# Substitutions in a minibinder against the Bro-N domain of 019R

A binder at this site had to cover a helical patch of methionine, tyrosine and leucine while accommodating the acidic and basic side chains around it. Burying nonpolar surface is generally favorable, but taking water away from a charge is costly unless a partner replaces it. The target was the Bro-N domain of putative Bro-N domain-containing protein 019R, from Invertebrate iridescent virus 3.

Target sequence: LINLKQSREYTTVTIDGQNHHIKLAGTMDDPYFCGKDVCSILRYKDVKQALQNKVKPKNKKMLSVLVKQDHNAVGVQTTSTRLGSNSPLTYNEGKAIYINEPGLYALIMHSNAPFAEEFQDLVYEQILPSIRKYG

Starting minibinder, 94 residues: MPRFAERLRAARDEYRRRVASGSGTARGLRIADALIALGERRGYLRDEPRSPRERRARLYFRVLEYILSFPRSPGKAEQDFEEVADLFARLERQ

Structure prediction before any mutation:
Amino acid sequence: LINLKQSREYTTVTIDGQNHHIKLAGTMDDPYFCGKDVCSILRYKDVKQALQNKVKPKNKKMLSVLVKQDHNAVGVQTTSTRLGSNSPLTYNEGKAIYINEPGLYALIMHSNAPFAEEFQDLVYEQILPSIRKYG
Amino acid sequence: MPRFAERLRAARDEYRRRVASGSGTARGLRIADALIALGERRGYLRDEPRSPRERRARLYFRVLEYILSFPRSPGKAEQDFEEVADLFARLERQ
């Protein structure tokens, strides 16, 4: 379960012996993923252009907006705290673009399949199931 | 029958049961049925894709399999199916 008060929470995916972190926000039923982290794993060269061109506005939000919208802590079932910190967001952290699951699907499905096919398989087999299982 | 196609249809059949029991979205199931039928007509569901287009289509069907197998709540799942359908429509236009 994702703890929105801990906006720096993340999941770890191992690809070719390398660990990658995807910062998470939102809730278990409506998780959001740091767009930069996803684009890095999928090898998009221009993160801003990919998020702008491949992800619909309804499927992305700044982290600062997500934290404010999901302000109701009473509904949160389980809290996962990586650092034991409830630190305020920095300005740059708050501006980071996060995407929901449809946004993630769009990035995966638009990635260059011939060069990213192996990494897409790992994303489908590791990232998505891990987040659903633990989110 | 190809193993991927069989796996995908099994996921769809399981989702049909969720819809019948009230824990799924009928619109989502209709979208999934239409996409699977498209994949069968175009040969996208074979185990060994024969072109770059077929390989890309396979990735789309793996996302569909995931959504069918691990659906979110019905309202959110419907959004997921609709987004995947939109993305398939873009693939077909290319």

The structures and binding effects described here were all predicted by computation, and none was measured. The binder met the target through helix 3, helix 4 and the loop between them. Each mutant was built on and compared with the baseline, the best design up to that point.

## 1. L to R at position 59

Given L to R at position 59, predicted binding stayed about level. On binder helix 3, leucine had rested against target Q120. Arginine kept that contact, formed a salt bridge with target E117 and hydrogen-bonded to the target backbone at I108 and S111. However, binder R56 and Y60 lost hydrogen bonds to the same stretch of backbone, so the gains may have been offset. The starting design remained the baseline.

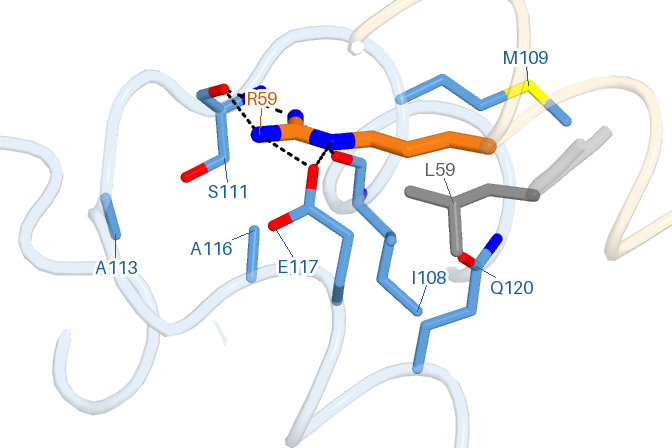
L to R at position 59, with the old side chain in gray, the new one in orange and target residues, including I108, S111, E117 and Q120, in blue. In every panel, a dashed line is a polar contact in that particular model; the discussion ignores those that don't recur across predictions.

## 2. K to R at position 76

Once K to R at position 76 was in the sequence, predicted affinity was lower. The lysine, on helix 4, had paired with target D30, and arginine reached both D29 and D30 in that acidic loop. Elsewhere, binder R56 and Y60 lost hydrogen bonds to the target backbone, which may have outweighed the added pairing. Lysine stayed.

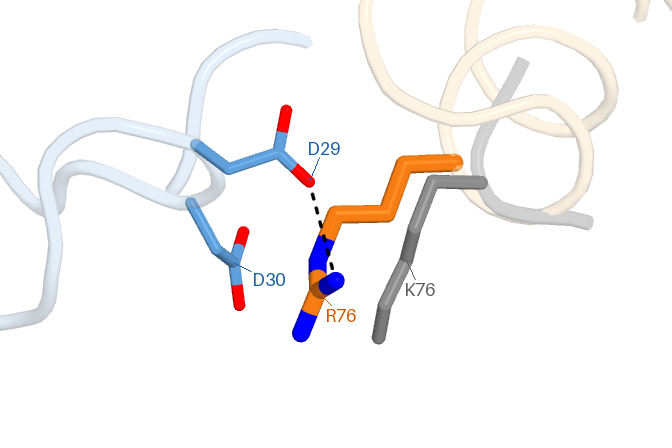
K to R at position 76, beside target D29 and D30.

## 3. R to Y at position 72

The bottom line on R to Y at position 72 was far poorer predicted binding. From the binder loop, arginine had formed salt bridges with target D30 and E101 and a hydrogen bond to the backbone of target D29. The mutant could not be placed reliably on the target. A neutral ring cannot replace those ion pairs, which this baseline plausibly depended on, and the substitution was dropped.

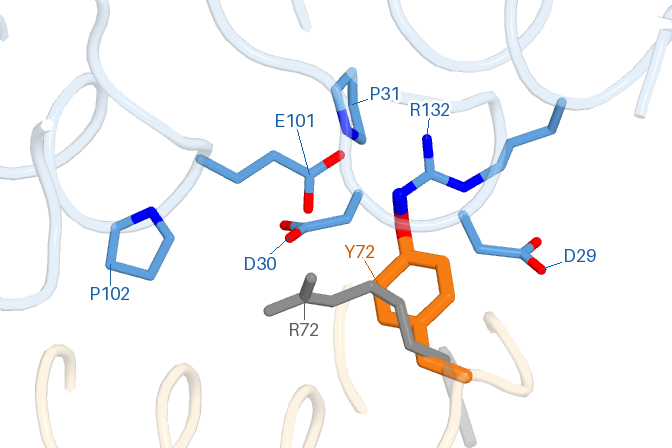
R to Y at position 72, with target D29, D30, E101 and R132.

## 4. I to V at position 67

When it came to I to V at position 67, modelled binding got better. Both side chains lay against target Y105, valine being shorter by a methylene. Nearby, binder L59 gained contact with target I108 and binder R62 with target Q120, while binder V63 left target Y124. The smaller residue may have let helix 3 settle more comfortably. This mutant became the baseline.

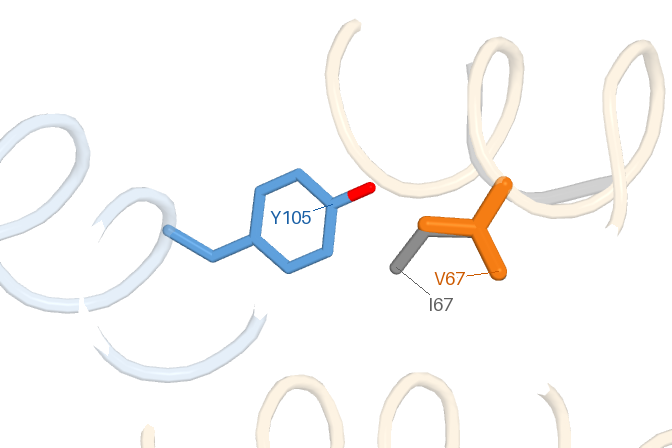
I to V at position 67, next to target Y105.

## 5. K to R at position 76, alongside V67

K to R at position 76 was worth a second look, because it impaired predicted binding on this baseline too. Arginine touched target D29 and D30 but moved the salt bridge from D30 to D29. Binder L59 lost its packing against target I108 and Q120, and binder Y60 again lost its hydrogen bond to the target M109 backbone, suggesting a cost paid on helix 3. The baseline was unchanged.

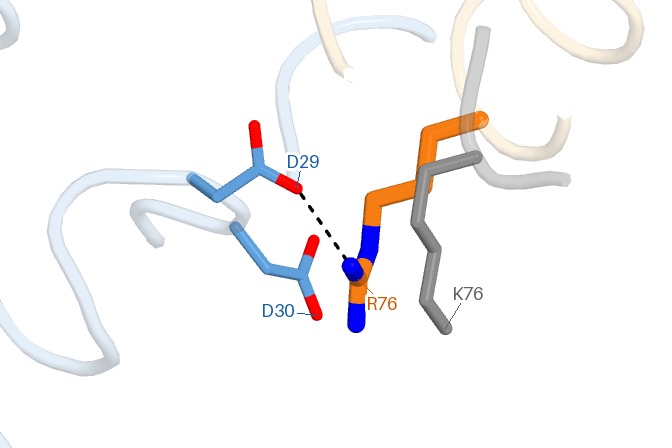
K to R at position 76, shown with target D29 and D30.

## 6. Positions 62, 70, 72 and 87

The mutant combining R to D at position 62, F to T at position 70, R to T at position 72 and L to A at position 87 was classed by the prediction as affinity-reducing. The binder shifted, bringing helix 3 against target F115 and F119 and binder T70 against target K133 and Y134. Binder D62 lost arginine's salt bridge to target D121, T72 found no lasting partner, and A87 kept target M109 but lost A106. Charge reversal near target D121 was a plausible cost, though no single substitution could be blamed. None was kept.

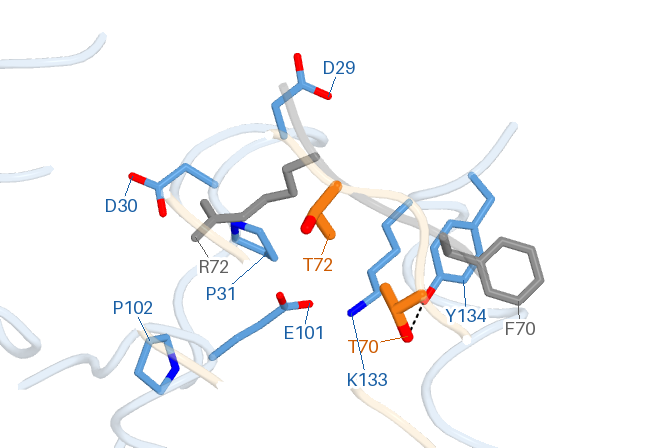
R to T at position 72 and F to T at position 70, with target D29, D30, E101, K133 and Y134.

## 7. E to Q at position 83

Given E to Q at position 83, predicted binding dropped sharply. The glutamate, on helix 4, had paired with target K56 while lying against P102. Glutamine still touched target P102 and added Y105, but the salt bridge was gone. Since the two side chains are nearly the same size, the missing charge was the likeliest cause. Glutamate was retained.

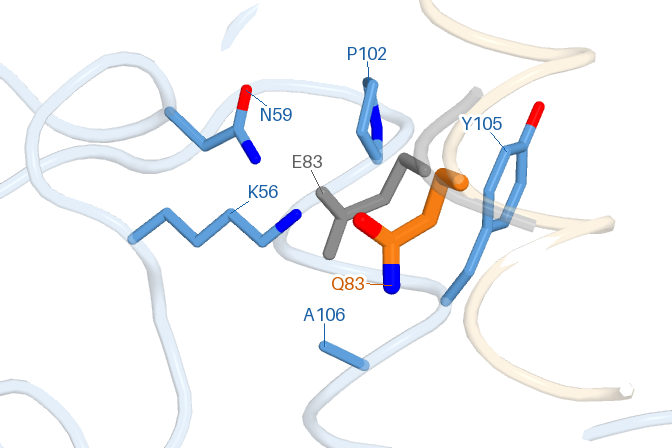
E to Q at position 83, with target K56, P102 and Y105.

## 8. Positions 59, 76, 80 and 87

Once L to R at position 59, K to R at position 76, D to A at position 80 and L to A at position 87 were in the sequence, computed affinity was higher. Binder R59 engaged target E117 and the backbone of I108 and S111. Binder R76 kept the bridge to target D30 and reached Y32, N100 and P102. Binder A80 stayed against target Y105 without aspartate's negative charge near target E101, and binder A87 still touched target M109.

Binder E82 also gained a salt bridge to target K58, while binder R72 and S73 let go of target D30 and D29, respectively. Relief of repulsion may have helped helix 4 seat itself, but position 80 was never changed alone, so the credit belonged to the group. All four substitutions entered the baseline, including an arginine at 76 that had been unfavorable by itself.

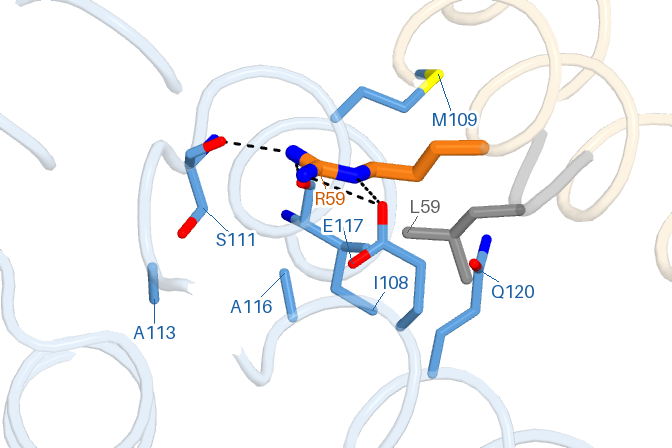
L to R at position 59, with target I108, S111, E117 and Q120.

## 9. R to T at position 76

For R to T at position 76, the bottom line was that predicted binding was essentially unaffected. Threonine replaced the salt bridge to target D30 with a hydrogen bond and kept contact with P102, though not with Y32 or N100. Binder Q79 picked up a hydrogen bond to target N100, perhaps compensating. The baseline kept arginine.

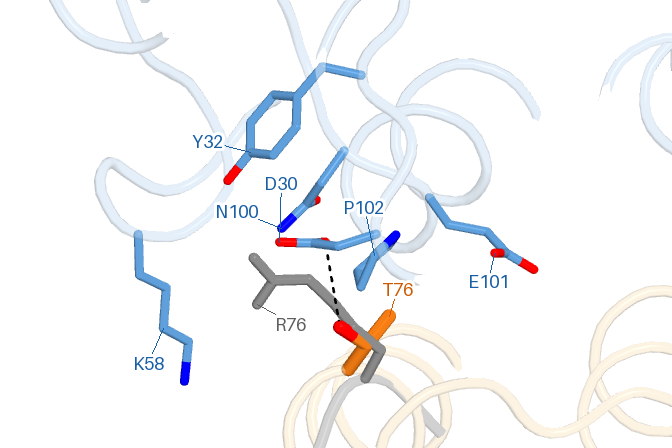
R to T at position 76, among target D30, Y32, N100 and P102.

## 10. R to F at position 72

As for R to F at position 72, modelled binding stayed about where it was. By now the arginine paired only with target E101, and it still sat near the like charge of target R132. Phenylalanine lay against target E101, P102, Y105 and R132, apparently an even trade of charge pairing for packing. The contrast with the earlier tyrosine may reflect a baseline less reliant on this loop. The substitution was not carried forward.

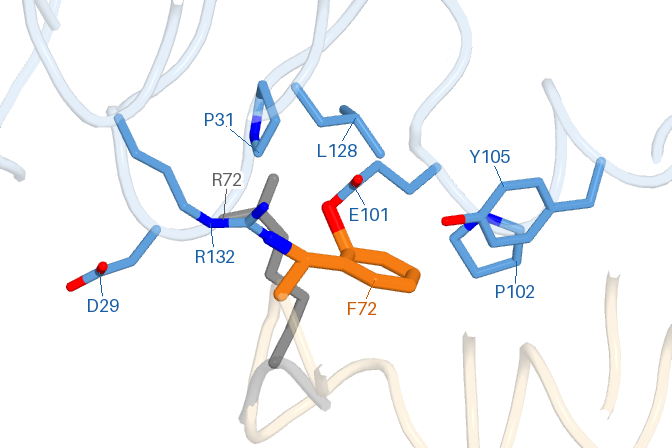
R to F at position 72, with target E101, P102, Y105 and R132.

## 11. Positions 72, 79, 83 and 86

The combination of R to N at position 72, Q to Y at position 79, E to F at position 83 and D to Y at position 86 deserved a look, because it severely impaired predicted binding. No trustworthy arrangement of the complex emerged. In the baseline, binder R72 had paired with target E101, Q79 had touched target K58 and P102, and E83 and D86 had both paired with target K56. Losing those acids was a reasonable suspect, given mutant 7, but their effect could not be separated from the rest. The set was discarded.

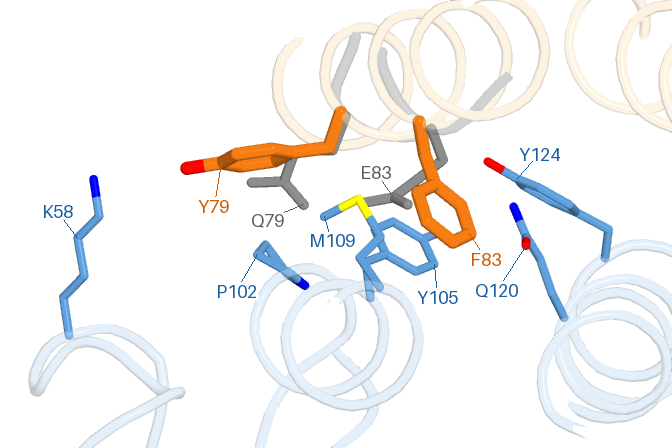
E to F at position 83 and Q to Y at position 79, with the old binder laid onto the new pose and target K58, P102, Y105 and M109 drawn.

## 12. R to K at position 72

The mutant with R to K at position 72 was predicted to be roughly affinity-neutral. Lysine preserved the salt bridge to target E101, giving up both arginine's packing there and its close approach to target R132. Keeping the same ion pair was consistent with so little change. The baseline stood.

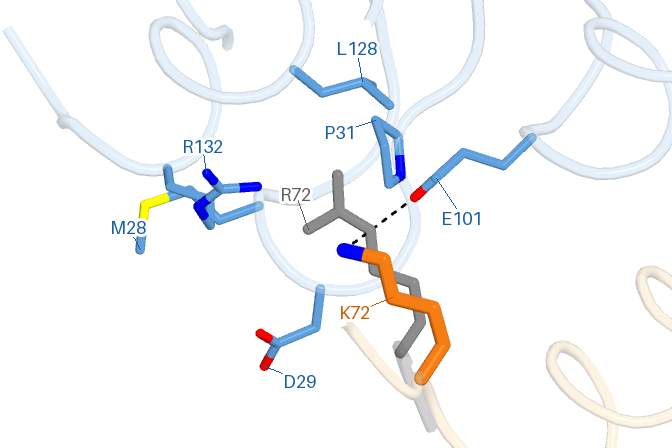
R to K at position 72, with target D29, E101 and R132.

## 13. Y to V at position 66

With Y to V at position 66, predicted binding dropped. From helix 3, tyrosine had stretched across target Y124 and L128 and hydrogen-bonded to R132. Valine touched target Y105 and Y124 but neither L128 nor R132, suggesting that the ring's reach, its hydroxyl or both mattered. Tyrosine stayed.

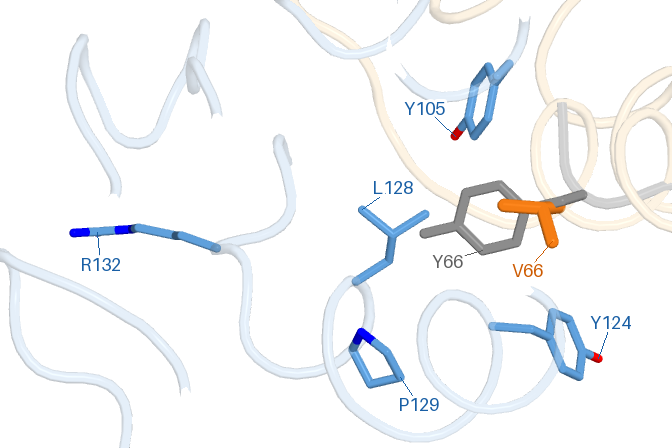
Y to V at position 66, with target Y105, Y124, L128 and R132.

## 14. R to T at position 72

Once R to T at position 72 was in place, predicted affinity was higher. Threonine gave up the salt bridge to target E101 and only grazed D29, E101 and R132. Meanwhile binder R59 gained packing and a backbone hydrogen bond at target M109, and binder R62 came against target Y124. The contacts did not fully explain the gain, since phenylalanine had also removed the charge near target R132 and drawn binder R59 to target M109, without benefit. This mutant became the baseline.

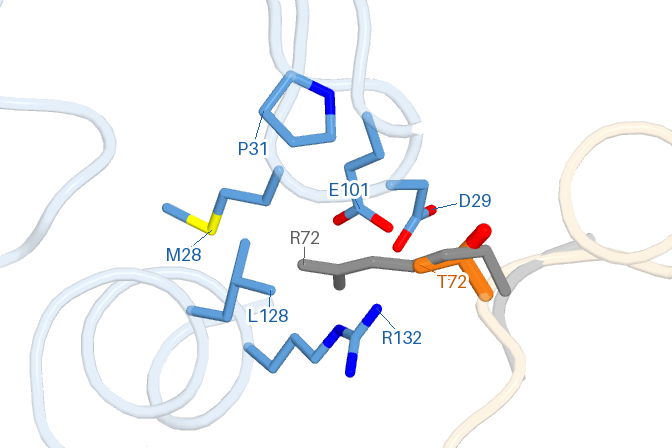
R to T at position 72, with target D29, E101 and R132.

## 15. A to M at position 87

The bottom line on A to M at position 87 was little change in predicted binding. Alanine had touched only target M109, and methionine extended to H110 as well. Binder R59 lost its packing against target M109 and binder F70 its backbone hydrogen bond to target R132, possibly cancelling the gain. Alanine was retained.

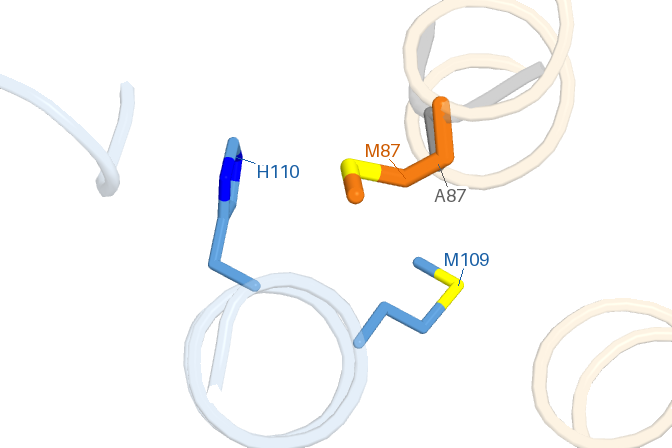
A to M at position 87, beside target M109 and H110.

## The best design and what this target wants

Mutant 14 ranked highest in the series, with a confidently modelled interface and far better predicted binding than the start. It carried L to R at position 59, I to V at position 67, R to T at position 72, K to R at position 76, D to A at position 80 and L to A at position 87.

Final sequence: MPRFAERLRAARDEYRRRVASGSGTARGLRIADALIALGERRGYLRDEPRSPRERRARRYFRVLEYVLSFPTSPGRAEQAFEEVADAFARLERQ

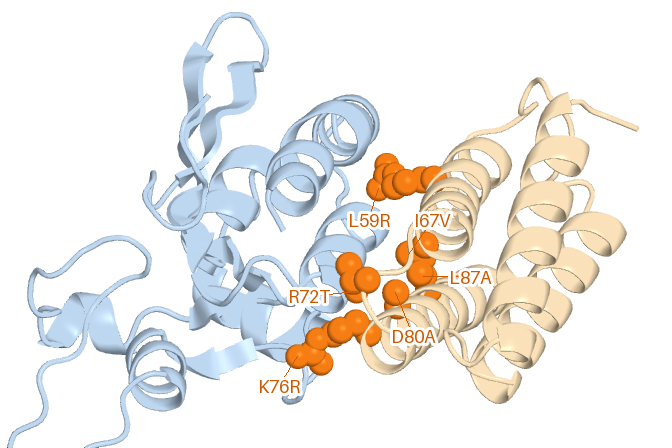
The whole final complex, with the target in pale blue, the binder in pale orange and the side chains that differ from the start as orange spheres.

The predictions favored a compact nonpolar center over target Y105 and M109, supplied by binder Y60, V63, V67, A80, V84 and A87. Valine was preferred to isoleucine at 67, and methionine at 87 added nothing evident. Beside that center, they favored tyrosine over valine at binder position 66, where the ring spanned target Y124, L128 and R132.

Around the rim they favored complementary charge. Binder E82, E83 and D86 faced target K56 and K58, with the clearest evidence for E83, while binder R59 and R62 faced target E117 and D121. Binder R59, R76, A80 and A87 were favored only as a set. Position 72 depended on context: tyrosine was very costly while arginine there held the target's acidic loop, but threonine did best once the helices had gained other contacts.

The predictions argued against neutralizing binder E83, shortening Y66 to valine, or assuming that an added salt bridge would help regardless of what it disturbed elsewhere.